# Mutating a nanobody against an actinomycete histidine kinase

The starting design is a nanobody (VHH) that sits across strands and loops of a histidine kinase from Actinomycetes, using all three CDRs. Every structure and binding outcome here is computed, and nothing has been measured.

Target: MIDELRRLVHGMMPAALLERGLVAATEDLVDRVPIPTDLDVDAAADRLPPAVESTAYFVVAESLANAVKHARASALAVRLGRVDGLLRIEVRDDGVGGARIGGRGLRGMADRVDALGGQLSVDSPLDQGTRIVADVPCGS

Starting nanobody: QVQLVESGGALVQPGGSLRLSCAASGFTFSAFSPRWYRQAPGKEREWVAGMSGDGDRLSYEDSVKGRFTISRDDARNTVYLQMNSLKPEDTAVYYCNVFAGRDYWGQGTQVTVSS

Computed backbone of the complex, before any changes:
Amino acid sequence: MIDELRRLVHGMMPAALLERGLVAATEDLVDRVPIPTDLDVDAAADRLPPAVESTAYFVVAESLANAVKHARASALAVRLGRVDGLLRIEVRDDGVGGARIGGRGLRGMADRVDALGGQLSVDSPLDQGTRIVADVPCGS
Amino acid sequence: QVQLVESGGALVQPGGSLRLSCAASGFTFSAFSPRWYRQAPGKEREWVAGMSGDGDRLSYEDSVKGRFTISRDDARNTVYLQMNSLKPEDTAVYYCNVFAGRDYWGQGTQVTVSS
């Protein structure tokens, strides 16, 4: 399962993202996670520019893979929302915490988000889980 | 509807002991990571203790290590915080927390350590 998620993150973007958009592709990712995962998606978080959708998908997929592999989490949540020209991507777990932006995977997320003029933040105090939030400009 | 209810807070003398309880309804603790937090007057809420979902990893904030013990009773769907060797610095409202798709919090129970 972890290897499958990593292939999705580091391989080519799935056909679902290209054909059915971010919401459907995110639903497919969440269905593959072996930990109870709550998904809450704003209807407006669909039909976004391709670069925004691919970056959001990468952030979700990499964050979920990290949670499964490293966090020892018992629950996850994924939120996709659109507010004032920004797409907000949030992934939360209840695991061991201790993630930092300089770590592998998180740096790649931050770089991709920054390339679109967005911002990634990580709040991951030890033994209190990890919260990753990306805000990506998605136009008006 | 998920609900967490803390109980067991009291006024106690330094060196005393208390056991806090957190009873859950609307979900079952046995697969989730319960945590205890506390908030002293004028301070931000701080993490105190936690337990992994499978129950085999227990963790504690440094100032309570060796004095506090988190435990879980699956038959009663209840999480406990046993607090020994209480100090005035432990005075706070204690909150139970679990993440189950979102954060759930109880209303809190007051612990006061004073002579």

Numbering is sequential along each chain, with no antibody scheme. From CDR3, Phe99 lies against target residues 75–77 and 92–94, Asp103 pairs with target Arg92, and Gly101 and Arg102 sit by target Arg79. From CDR1, Ala31 and Phe32 meet target Ser74 and Ala75, while Arg35 hydrogen bonds to the target's loop backbone. Arg57 and Ser59 of CDR2 meet target Asp127, and framework Trp47 rests on target Gln128.

Each variant is compared with the best design so far, which I call the template.

## 1. S33G and S59R

The predicted consequence for complex formation is a large loss. In the template, Ser33 grazes target Ser74 and Asp94, and Ser59 rests against target Asp127. Arginine looks like a natural partner for that aspartate, but the variant has no reliable pose. It may be too bulky, or glycine may loosen CDR1.

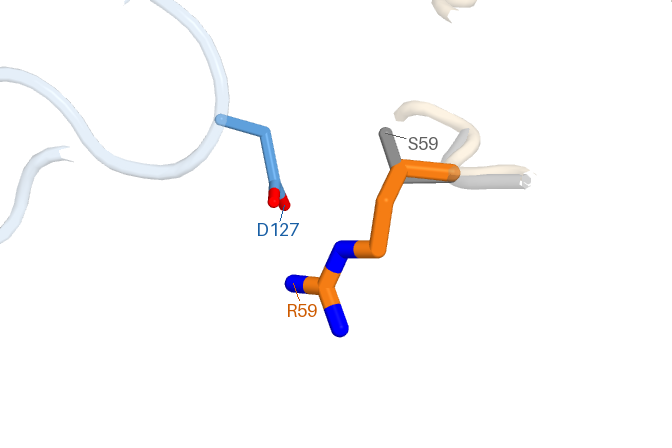
S59R laid onto the template's pose beside target Asp127, with the old side chain gray, the new one orange and target residues blue. Throughout, dashed lines are the polar contacts of just the one model drawn; some don't hold up in repeat predictions, and the text doesn't count them.

## 2. R57M and S59Y

Make these two mutations and recognition is expected to deteriorate sharply. Methionine cannot replace the salt bridge from Arg57 to target Asp127, and tyrosine puts a large ring where Ser59 touches the same aspartate. Either could explain why no convincing complex emerges.

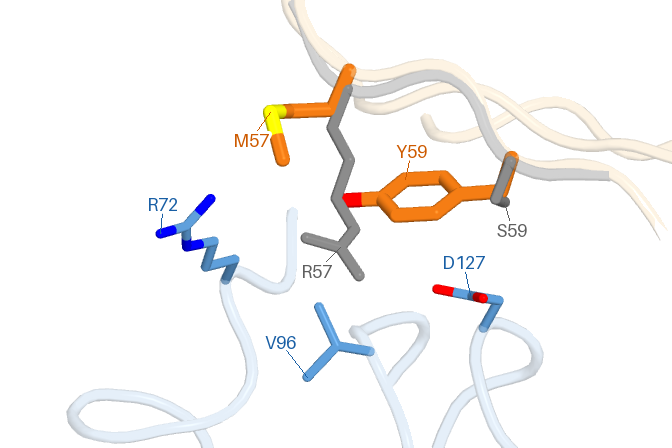
R57M and S59Y laid onto the template's pose, with target Arg72, Val96 and Asp127.

## 3. R35N and S59K

Under this pair, predicted affinity goes down steeply. Arg35 normally hydrogen bonds to the backbone of target Asp94, Gly95 and Asp127 and leans on Gln128. Asparagine is probably too short to span those loops, though with Lys59 also present and the pose uncertain, I can't assign the blame.

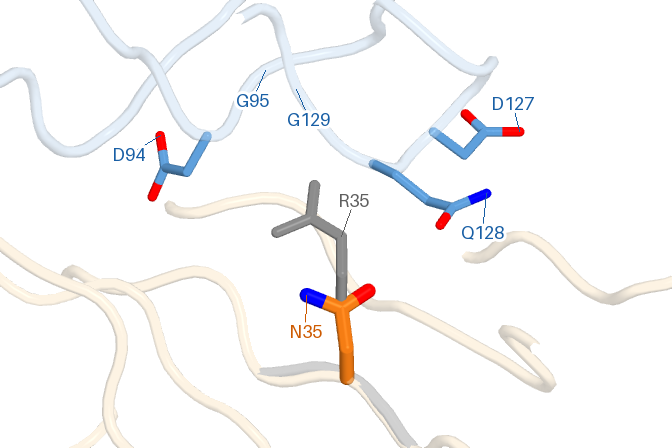
R35N laid onto the template's pose, with target Asp94, Gly95, Asp127 and Gln128.

## 4. F99T

Against the template, F99T loses heavily on predicted binding. The Phe99 ring covers target Ala75, Leu76, Ala77, Arg92, Asp93 and Asp94. Small, polar threonine presumably leaves much of that patch uncovered, and the nanobody can no longer be placed with confidence.

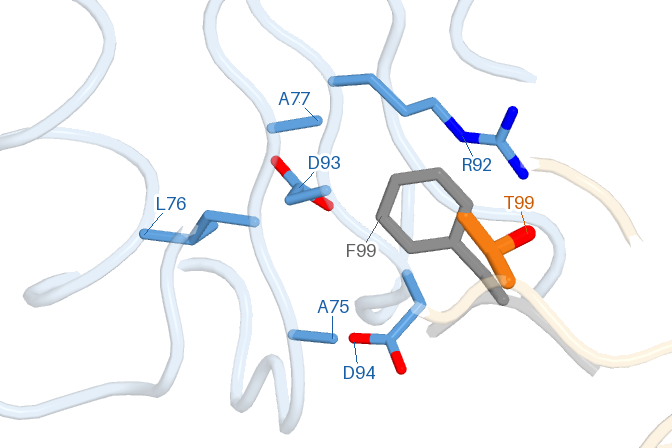
F99T laid onto the template's pose, with target Ala75 to Ala77 and Arg92 to Asp94.

## 5. A31S and R35Y

For modelled complex formation, this pair means a large loss, with no dependable pose. Ala31 bonds to target Ser74 through backbone, which serine could in principle preserve. I suspect Tyr35 more, since one hydroxyl cannot reproduce arginine's fan of hydrogen bond donors, but this variant doesn't separate the two.

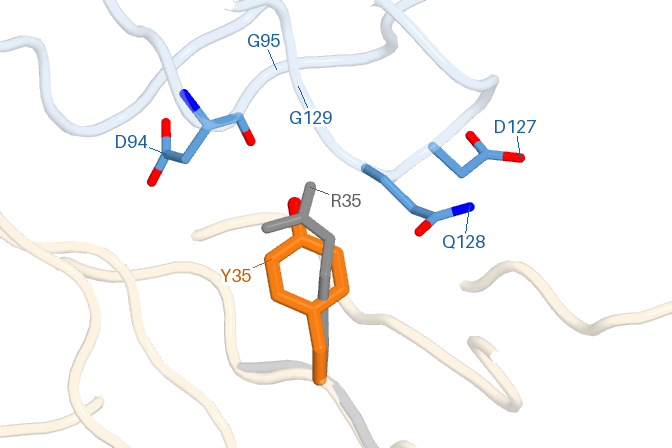
R35Y laid onto the template's pose, with target Asp94, Gly95, Asp127 and Gln128.

## 6. R35E

With R35E alone, recognition is predicted to deteriorate badly, and no clear docking remains. This isolates position 35. The backbone carbonyls of target Asp94, Gly95 and Asp127 likely need a long donor, and glutamate offers acceptors and a negative charge beside two aspartates. That reading also fits the asparagine and tyrosine variants.

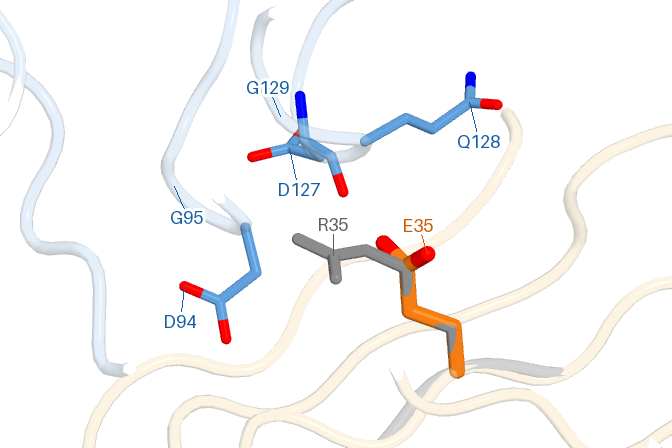
R35E laid onto the template's pose, with target Asp94, Gly95, Asp127 and Gln128.

## 7. A31G and R102H

Under these mutations, computed affinity goes up. Arg102 holds a positive charge close to target Arg79, whereas the mostly neutral histidine hydrogen bonds to it. Position 31 goes from a backbone hydrogen bond with target Ser74 to a glancing contact. Relief of repulsion is a plausible explanation, but neither mutation is tested alone. Both enter the template.

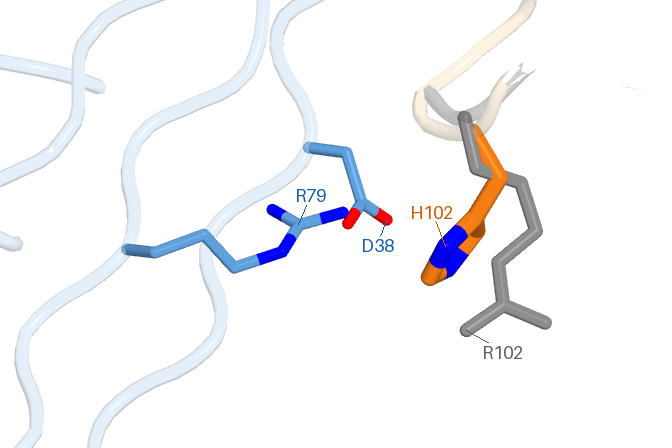
R102H with target Asp38 and Arg79.

## 8. F32T

Against the new template, F32T loses on predicted binding and is not kept. Phe32 rests on target Ala75, while threonine finds no stable contact, and the pose shifts. Ser33 gives up a hydrogen bond to target Ser74 and moves against Gln128. Arg35 loses its bonds to target Asp94 and Asp127, ending up against Pro125 and near the like-charged Arg92. The ring seems to help hold CDR1 in position in this template.

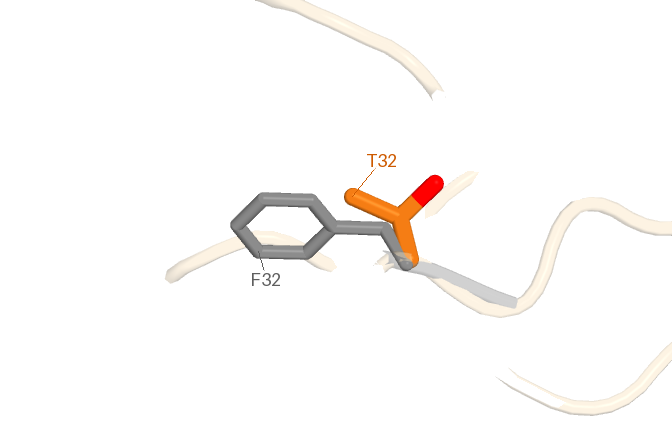
F32T with the old binder laid onto the new pose, and no target residue close enough to draw.

## 9. F99L

The computed effect of F99L on complex formation is a large loss. Leucine keeps the hydrophobic character, yet yields no trustworthy pose. The patch formed by target Ala75, Leu76, Ala77, Arg92 and Asp94 apparently calls for the broad, flat face of a ring.

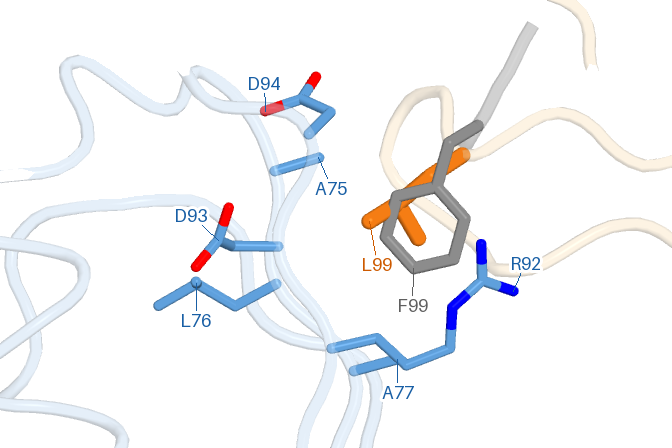
F99L with target Ala75 to Ala77 and Arg92 to Asp94.

## 10. H102Q

Make H102Q and recognition is expected to stay about the same. The hydrogen bond to target Arg79 disappears and glutamine has no lasting partner, while Arg57 picks up contact with target Val96. So that bond looks dispensable, or the new contact offsets it. Avoiding a positive charge here may matter more. His102 stays in the template.

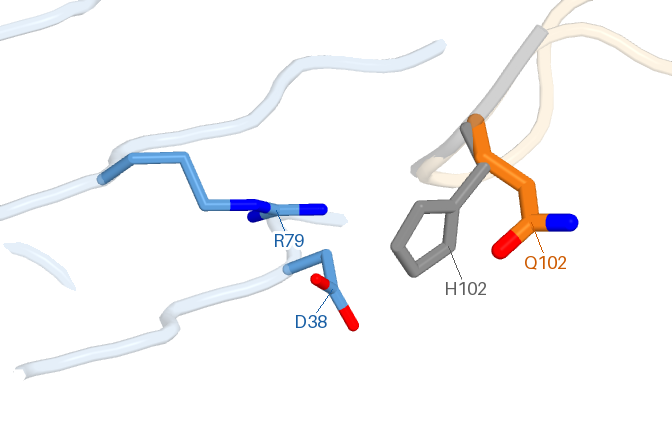
H102Q with target Asp38 and Arg79.

## 11. F99Y

Under F99Y, predicted affinity falls a long way, and the pose becomes unreliable. The only addition to the ring lying on the target's Ala75–Ala77 stretch is a hydroxyl, which may lack room or a hydrogen bond partner. Together with threonine and leucine, this suggests a site sensitive to both shape and polarity.

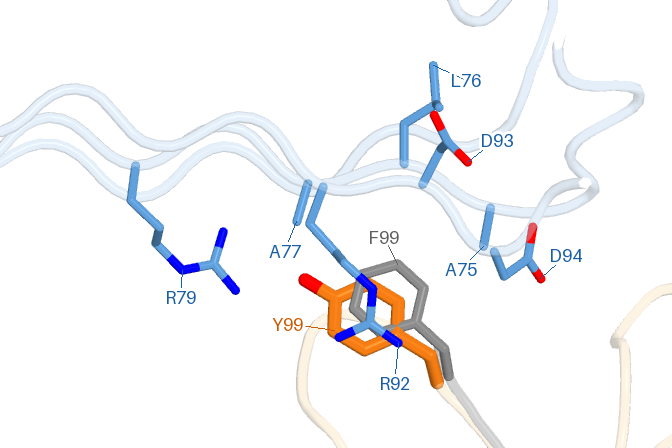
F99Y laid onto the template's pose, with target Ala75 to Ala77, Arg79 and Arg92 to Asp94.

## 12. A100L

A100L beats the template on modelled binding and is carried forward. Alanine and leucine both only brush target Ala75, so the contacts don't explain the gain. A larger side chain might steady CDR3 next to Phe99, but that is a guess.

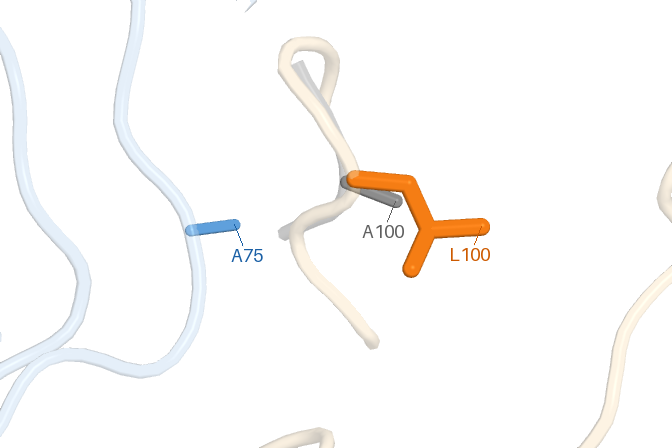
A100L with target Ala75.

## 13. G53S and S59Y

For complex formation, the prediction is a large loss, with no settled pose. Gly53 just reaches target Ser74, and a side chain there could crowd the site or strain CDR2. Tyrosine again replaces the compact Ser59 against target Asp127. Every bulky replacement at 59 has fared poorly, though always alongside another mutation.

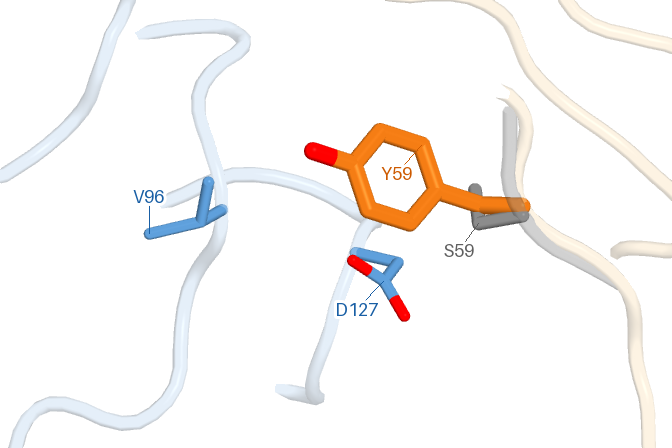
S59Y laid onto the template's pose, with target Val96 and Asp127.

## 14. S59N

With S59N alone, recognition is predicted to deteriorate, so serine stays. Asparagine still lies against target Asp127, and the contacts show no obvious cause. A preference for a small residue would fit both this loss and the larger ones in variants carrying arginine, lysine or tyrosine.

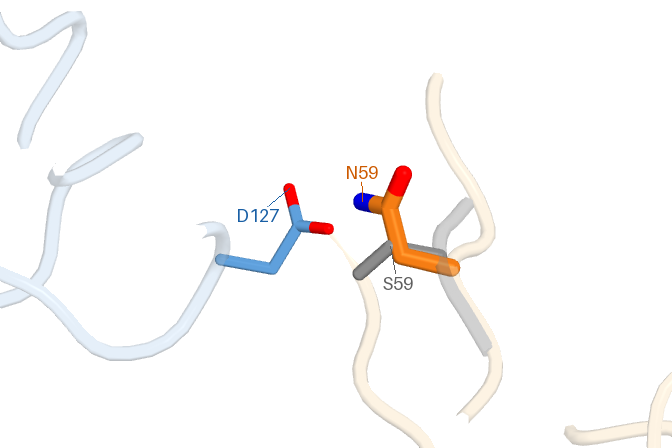
S59N with target Asp127.

## 15. F32T

Under F32T, predicted affinity now goes up, and the mutation joins the template. With Leu100 present, Phe32 no longer rests on target Ala75 and only skims Ser74, as does threonine. Those contacts don't account for the gain. Since A100L is the only sequence difference from variant 8, it may have relieved the ring of its positioning role. The same mutation can evidently have opposite effects in different backgrounds.

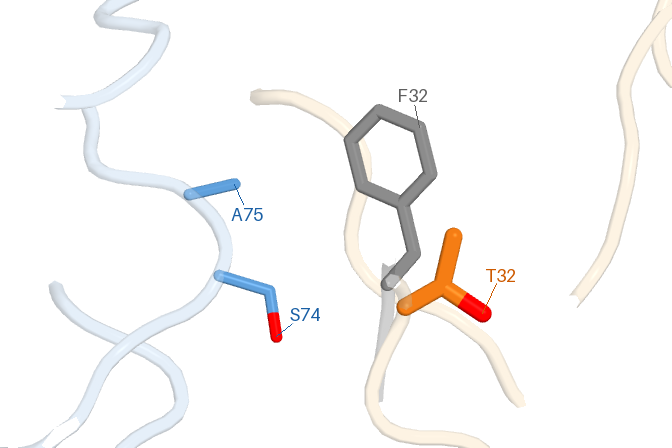
F32T with target Ser74 and Ala75.

## The resulting design and what the target favors

The best design is variant 15, carrying A31G, F32T, A100L and R102H. It is predicted to bind far better than the start, with a confidently modelled interface.

Final nanobody: QVQLVESGGALVQPGGSLRLSCAASGFTFSGTSPRWYRQAPGKEREWVAGMSGDGDRLSYEDSVKGRFTISRDDARNTVYLQMNSLKPEDTAVYYCNVFLGHDYWGQGTQVTVSS

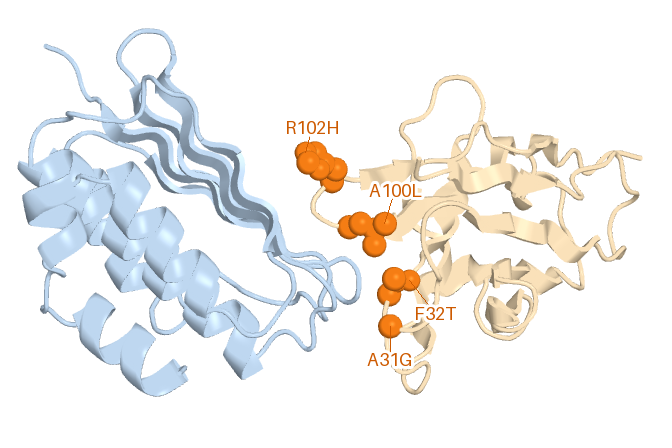
The whole final complex, with the target pale blue, the binder pale orange and side chains that differ from the start as orange spheres.

The predictions favor two anchors on the binder: phenylalanine at 99, lying on target Ala75, Leu76, Arg92 and Asp94, and arginine at 35, bonding to the backbone of target Asp94, Gly95 and Asp127. Complementary charges surround them, with binder Asp54, Arg57 and Asp103 pairing with target Arg72, Asp127 and Arg92 respectively, although none of these bridges is tested alone. In the final model, binder Gly31 and Ser33 also hydrogen bond to target Ser74, and Gly101 and His102 to target Arg79.

Elsewhere, the predictions lean toward a small serine at 59, a neutral polar residue at 102, and leucine at 100, with threonine at 32 favored only once that leucine is in place. They argue against replacing either anchor, even with a close relative of phenylalanine, against adding bulk beside target Asp127 and, more tentatively, against a positive charge facing target Arg79.